Q: A leucine ends the target's chain, beside a patch of hydrophobic strand residues and charged loop residues. The target is a type 11 methyltransferase from Flavobacteriaceae, and the design is a 93-residue minibinder.

Target: MVEVFKTNVSTVRQVERMIKILQLYFSDCHINFDLEDCDRILRMEGNRENFDLTSNVLLQEGYLCEKL

Starting design: MSELQRRVIELVERLSDEQFREVVRIALLMAGARNPNFQPRGYRSLSEISKEELLRAVEEYGGYVPVYDSDGNEKLRIELKDILRVAERVLAR

A model of the two together, with the target as the first chain:
């Protein structure tokens, strides 16, 4: 299962923090940010039925997250 | 022709030009997540693919649409199931 999200996560340090937090919920998943994309894309890949919790996790940290 | 191919063709044919561009962009982003060496700037020519060209590839390859770099090497594949999911979302908006 792969899912992509539009975010406003903008710096490498923010990415590093968010990956650590997301790994707590999605320990067996691959998590990647593309900050070069104008939408600051978050990519999630793993053996899951969905990644819908991702938006709540980013919101708790003060970031916007919209499933594409 | 498989049921997945038929469904993809059906939904893609319903997309407006703007919707089609959005579906291709999102499907390419998903394909990049499956490829750790993905270089987004190397695939700008695919963003210009026509609906007719995409539908032809869907029929020809059966389960994916191949993406080539500027040297003609296949670098990643767009899964039809991802195209289907994205097309369904875009049409529902």
């Amino acid at each position: 299962m792969v899912e992509v999200f539009k975010t406003n996560v903008s710096t490498v340090r923010q990415v590093e923090r968010m990956i650590k937090i997301l790994q707590l919920y999605f320990s067996d998943c691959h998590i990647n940010f593309d900050l070069e994309d104008c939408d600051r894309i978050l990519r999630m890949e793993g053996n899951r039925e969905n990644f819908d919790l991702t938006s709540n996790v980013l919101l708790q940290e003060g970031y916007l997250c919209e499933k594409l | 022709m498989s049921e997945l191919q038929r469904r993809v063709i059906e939904l893609v044919e319903r997309l407006s030009d703007e919707q089609f561009r959005e579906v291709v962009r999102i499907a390419l982003l998903m394909a990049g997540a499956r490829n750790p060496n993905f270089q987004p700037r190397g695939y700008r020519s695919l963003s210009e693919i026509s609906k007719e060209e995409l539908l032809r590839a869907v029929e020809e390859y059966g389960g994916y649409v191949p993406v080539y770099d500027s040297d003609g090497n296949e670098k990643l594949r767009i899964e039809l199931k991802d195209i289907l999911r994205v097309a369904e979302r875009v049409l529902a908006r």

How do they meet?

A: Mainly through the binder's second and fourth helices. Every structure and every change in binding here is a computer prediction, with no laboratory measurement behind it.

Q: Each mutant builds on the current lead, initially the starting design. What does R93V do?

A: The binder's last residue, Arg93, hydrogen-bonds to the backbone of that leucine, target Leu68. The mutant comes out behind in the prediction, with no reliable placement. Valine's side chain cannot donate that bond, which may be why.

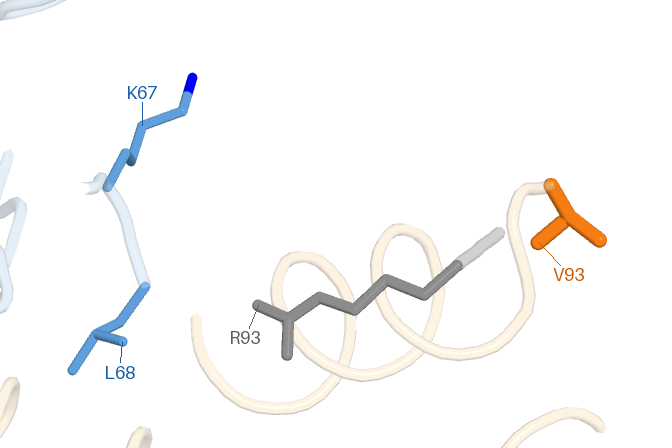
R93V on the earlier pose, with the old side chain gray, the new one orange, and target Lys67 and Leu68 blue. The close-ups each come from a single predicted structure, whose polar contacts are dashed; a bond that most other predictions lack is treated as absent in the text.

Q: And R85S, in helix 4?

A: Arg85 rests against target Met1, hydrogen-bonds to the Val2 backbone and pairs with Glu3. Serine underperforms in silico and leaves the pose uncertain, probably lacking the reach and charge for those jobs.

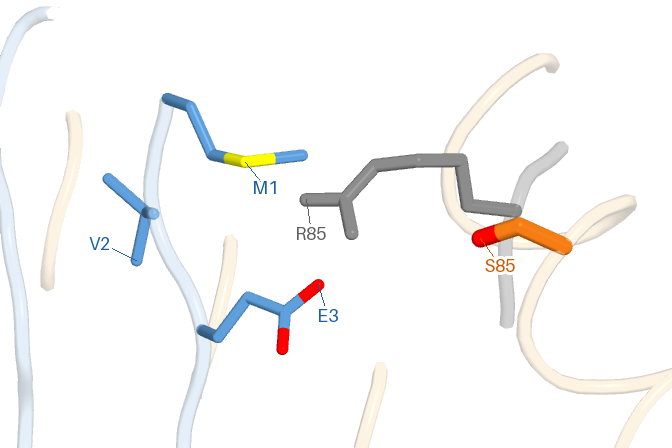
R85S beside target Met1, Val2 and Glu3.

Q: What about M30E, in helix 2?

A: Met30 lies against target Val2 and Val4. The substitution is predicted to destabilize the complex. No dependable pose emerges, but burying a charge against valines is likely costly.

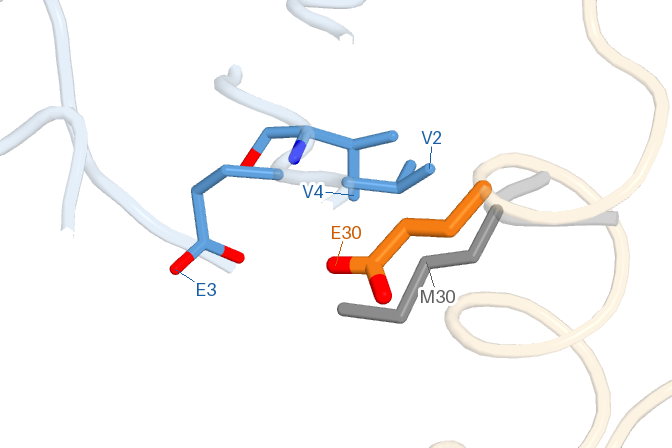
M30E on the earlier pose, near target Val2, Glu3 and Val4.

Q: How does R25N fare?

A: Arg25, on helix 2, forms salt bridges with target Asp37 and Asp39. Asparagine comes out behind, without a settled pose. A short, neutral amide presumably serves this acidic loop poorly.

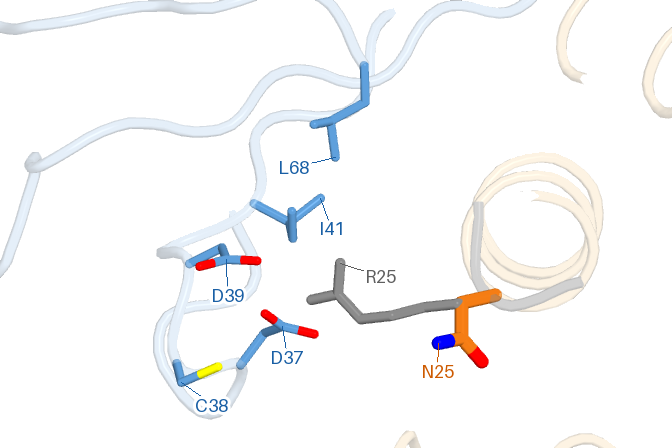
R25N on the earlier pose, near target Asp37 and Asp39.

Q: Back at the binder's tail, what of R93E?

A: This again replaces the arginine bonded to target Leu68, and it underperforms in silico, its placement unclear. Neither valine nor glutamate offers a side-chain donor, which could explain both results.

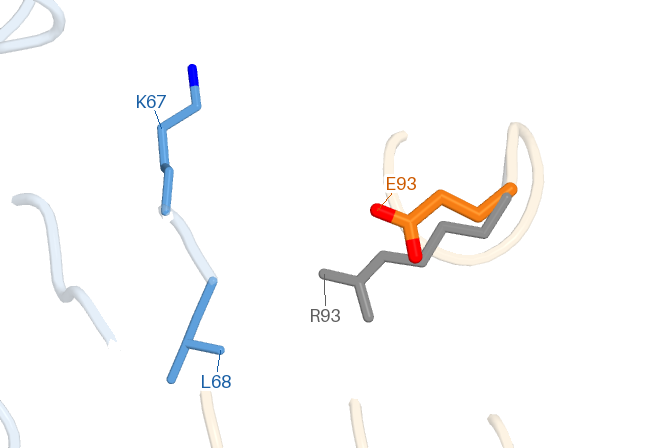
R93E on the earlier pose, near target Lys67 and Leu68.

Q: What happens with Q39K?

A: Gln39 sits in a binder loop with no lasting target contact. The mutant comes out far ahead in the prediction and becomes the current lead. Lys39 forms a salt bridge with target Glu36. Binder Arg34 leaves target Val2 to pair with Glu45, and binder Arg89 settles against target Leu68. Added positive charge plausibly suits this acidic stretch.

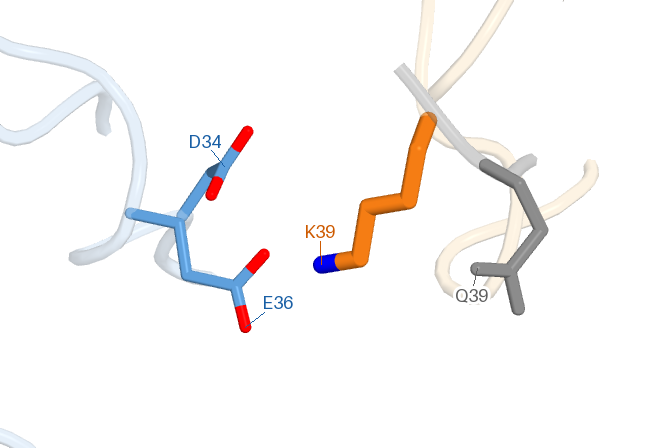
Q39K beside target Asp34 and Glu36.

Q: And R34F, in the same loop?

A: Arg34 now pairs with target Glu45. The prediction is about level, so the lead stays. Phe34 lies against target Asn32, Asp34 and Arg43, and binder Met30 gains a backbone hydrogen bond to that arginine. Meanwhile, binder Ala33 loses its packing and Lys39 its salt bridge. Gains and losses may cancel.

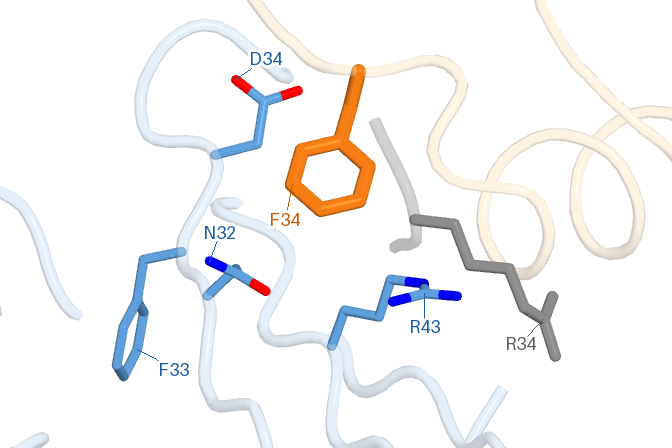
R34F near target Asn32, Asp34 and Arg43, with the old binder laid onto the new pose.

Q: What does I26M do?

A: Ile26, on helix 2, nestles against target Leu68. Methionine underperforms badly in silico, with no trustworthy pose. It is also hydrophobic, so shape seems to matter here.

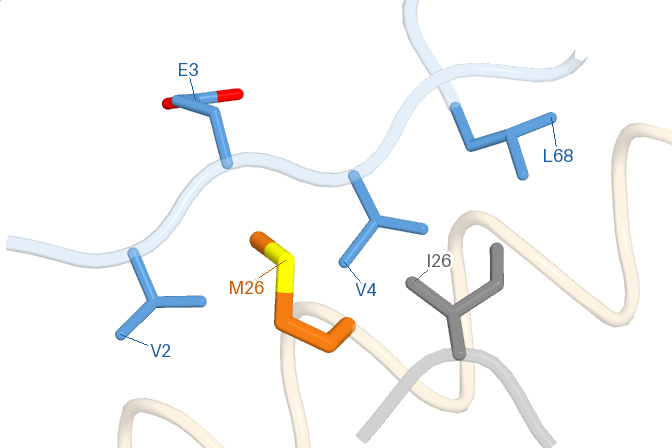
I26M beside target Val2, Val4 and Leu68.

Q: How about R25F together with I26V?

A: Arg25 bridges to target Asp37 and Asp39, while Ile26 touches target Leu68. The pair is predicted to destabilize the complex greatly, and the pose is unresolved. Lost charge, reduced packing or both could be responsible.

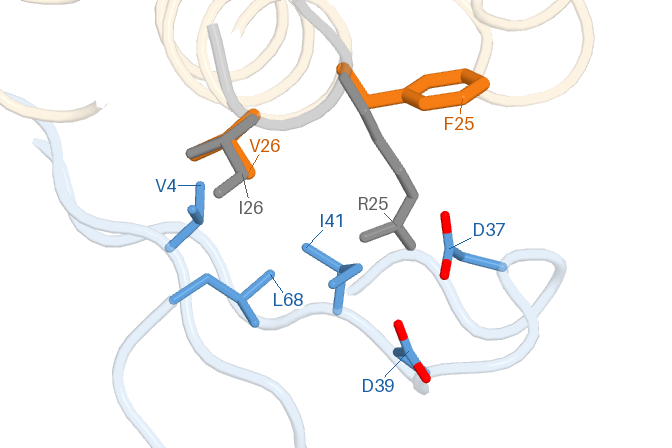
R25F and I26V on the earlier pose, near target Asp37, Asp39 and Leu68.

Q: And I26Q?

A: The isoleucine against target Leu68 gives way to a polar amide. The mutant falls far behind in the prediction and cannot be placed reliably. Like methionine, glutamine lacks the compact branching that may fit there.

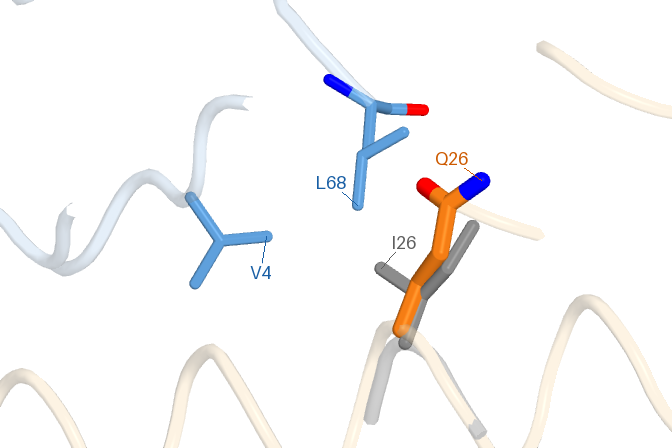
I26Q on the earlier pose, near target Val4 and Leu68.

Q: What comes of R85I?

A: In the current lead, Arg85 engages the target's Val2 backbone and Glu3. Isoleucine underperforms heavily in silico, with no clear pose. Together with serine, it suggests that this position needs a long, positive hydrogen-bond donor.

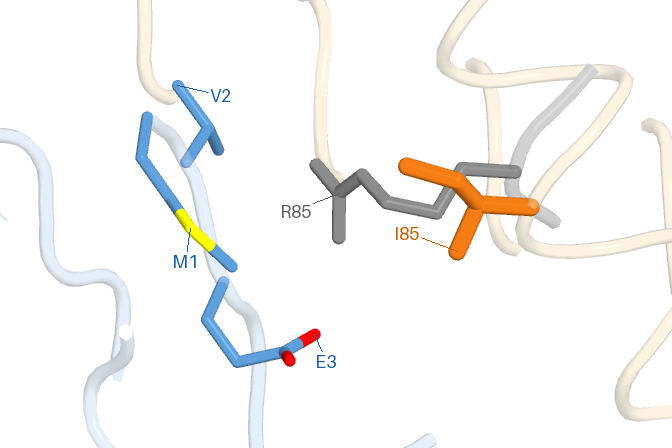
R85I beside target Met1, Val2 and Glu3.

Q: What about A33Q with P36Q?

A: In the binder's loop, Ala33 contacts target Val2 and Arg43, and Pro36 just grazes target Asn32. The mutant comes out far behind, its modelled position uncertain. Glutamine might crowd the alanine's space, but the two effects cannot be separated.

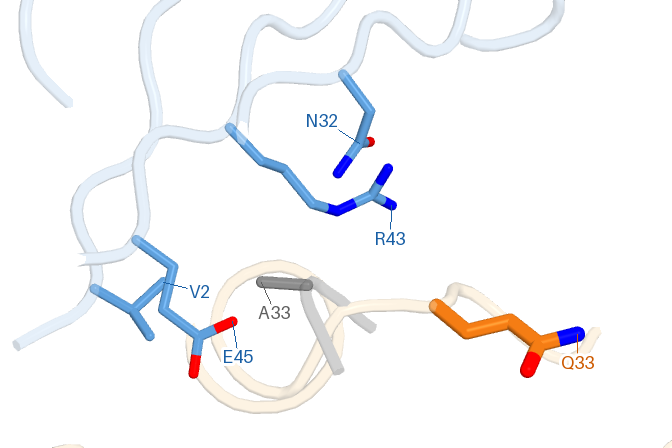
A33Q on the earlier pose, near target Val2, Asn32, Arg43 and Glu45.

Q: How does K39E compare?

A: Lys39 pairs with target Glu36. Reversing its charge is predicted to destabilize the complex sharply, and no firm pose remains. Repulsion from the target's acids is a likely cause, consistent with lysine's advantage over glutamine.

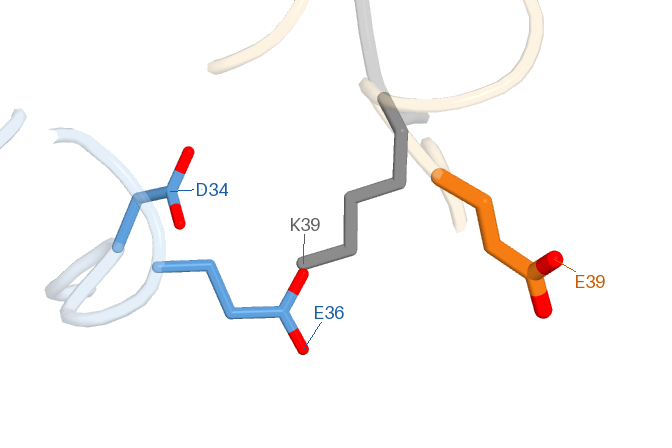
K39E on the earlier pose, near target Asp34 and Glu36.

Q: And P36G?

A: Pro36 only brushes target Asn32. Glycine outperforms it in silico and is carried forward. Gly36 has no persistent target contact, but other binder residues adjust: Leu29 meets target Val4, Met30 makes a backbone hydrogen bond to target Arg43, and Arg34 trades its bridge with target Glu45 for packing against Asp34. Binder Ala33 lets go of target Val2 and Arg43. A freer loop may help helix 2 settle.

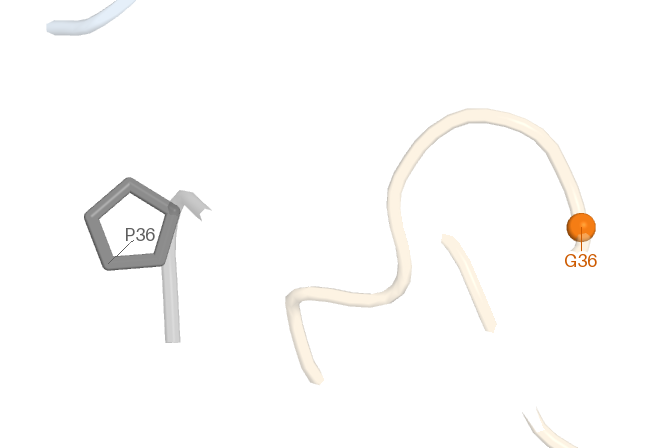
P36G, with the old binder laid onto the new pose and no target residue close enough to draw.

Q: What does A31D do?

A: Ala31, on helix 2, lightly touches target Arg43. The mutant comes out far behind in the prediction. Asp31 finds no steady partner and the binder shifts, losing the backbone bond from its Leu29 to target Arg43. Binder Ala33 now touches that arginine, while binder Arg34 leaves target Asp34 and approaches it too. The lost bond and neighbouring positive charges probably both hurt.

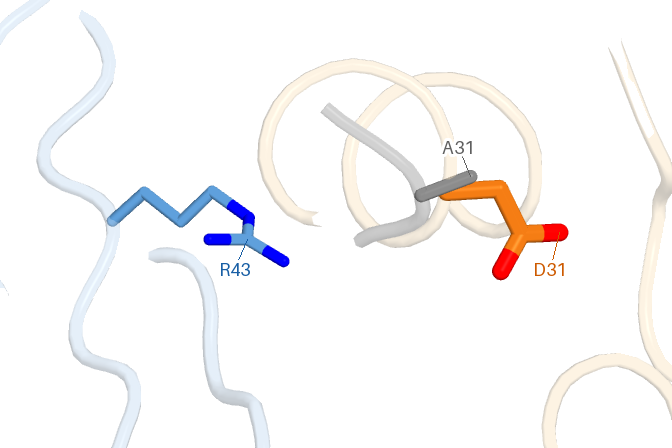
A31D beside target Arg43.

Q: What of N35G with R44S?

A: Both are binder loop positions. Asn35 has a backbone hydrogen bond to target Asp34, and Arg44 has no regular target partner. The mutant outperforms the current lead in silico and replaces it. Neither new residue holds a target contact, so the contacts do not explain the gain, and neither substitution can be credited alone.

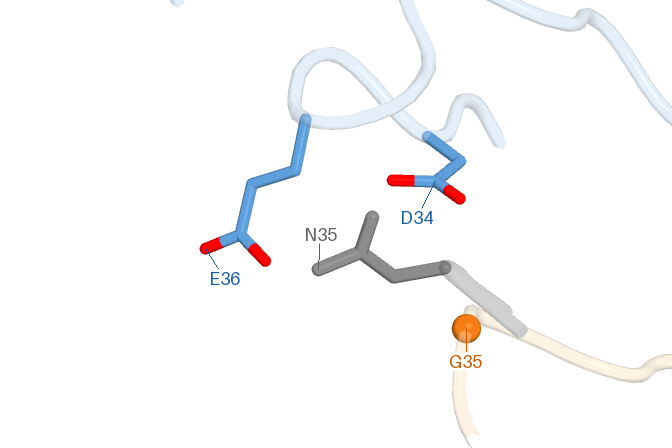
N35G beside target Asp34 and Glu36.

Q: How does I26W fare?

A: Ile26 still rests against target Leu68. Tryptophan is predicted to destabilize the complex severely, leaving no credible pose. Its rings are probably too bulky for a spot that seems fitted to isoleucine.

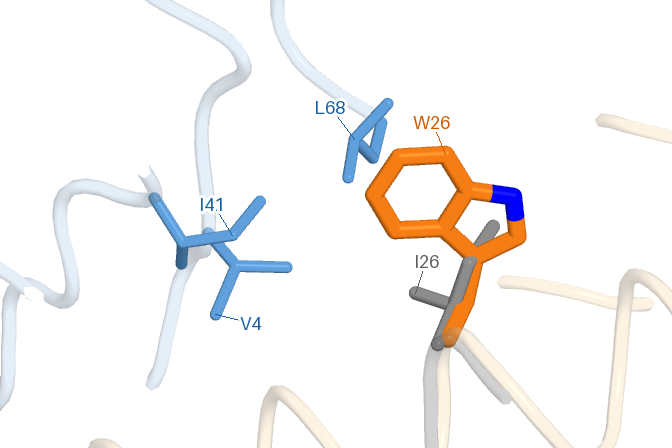
I26W on the earlier pose, near target Val4, Ile41 and Leu68.

Q: And L29V?

A: Leu29, on helix 2, covers target Val4 and Ile41 and makes a backbone hydrogen bond to Arg43. Valine underperforms by a wide margin in silico. It keeps the Ile41 contact and the bond but misses Val4, and binder Arg34 loses a hydrogen bond to the target's Phe33 backbone. The shorter side chain apparently cannot span the hydrophobic patch.

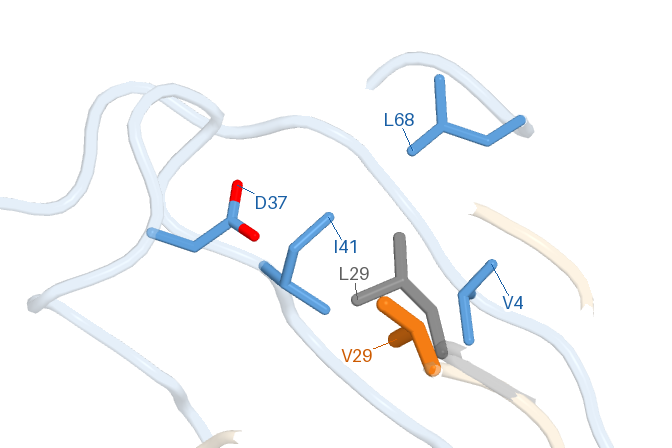
L29V beside target Val4, Asp37, Ile41 and Leu68.

Q: Which design is best overall?

A: The one carrying N35G, P36G, Q39K and R44S. It comes out far ahead of the start, with a confidently predicted interface.

Final design: MSELQRRVIELVERLSDEQFREVVRIALLMAGARGGNFKPRGYSSLSEISKEELLRAVEEYGGYVPVYDSDGNEKLRIELKDILRVAERVLAR

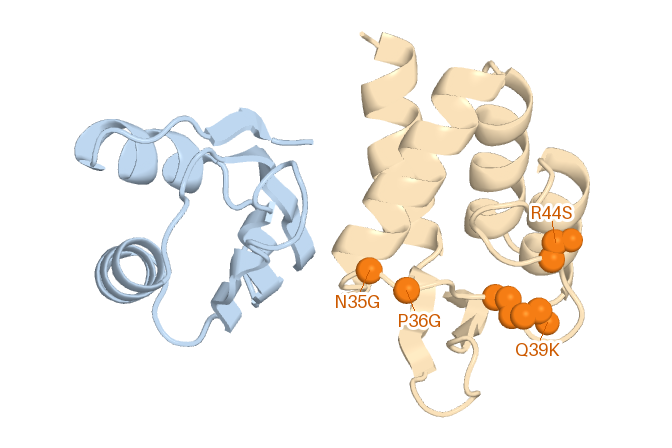
The final complex, with the target pale blue, the binder pale orange and the side chains that differ from the start as orange spheres.

Q: What does this target want from a binder?

A: The predictions favor a closely fitted hydrophobic centre on helix 2: Ile26 against target Leu68, Leu29 across target Val4 and Ile41, and Met30 over target Val2 and Val4. The latter two binder residues also make backbone hydrogen bonds to target Arg43.

Around that centre they favor binder arginines: Arg25 for target Asp37 and Asp39, Arg85 and Arg89 for target Glu3, and Arg93 at the tail. In the binder's loop they prefer glycine at 36 and lysine at 39, although the lysine's salt bridge is not among the final contacts. Position 34 tolerates either arginine or phenylalanine.

They disfavor reshaping the binder's Ile26, shortening Leu29, removing the arginines at 25, 85 or 93, and placing acids at 30, 31, 39 or 93.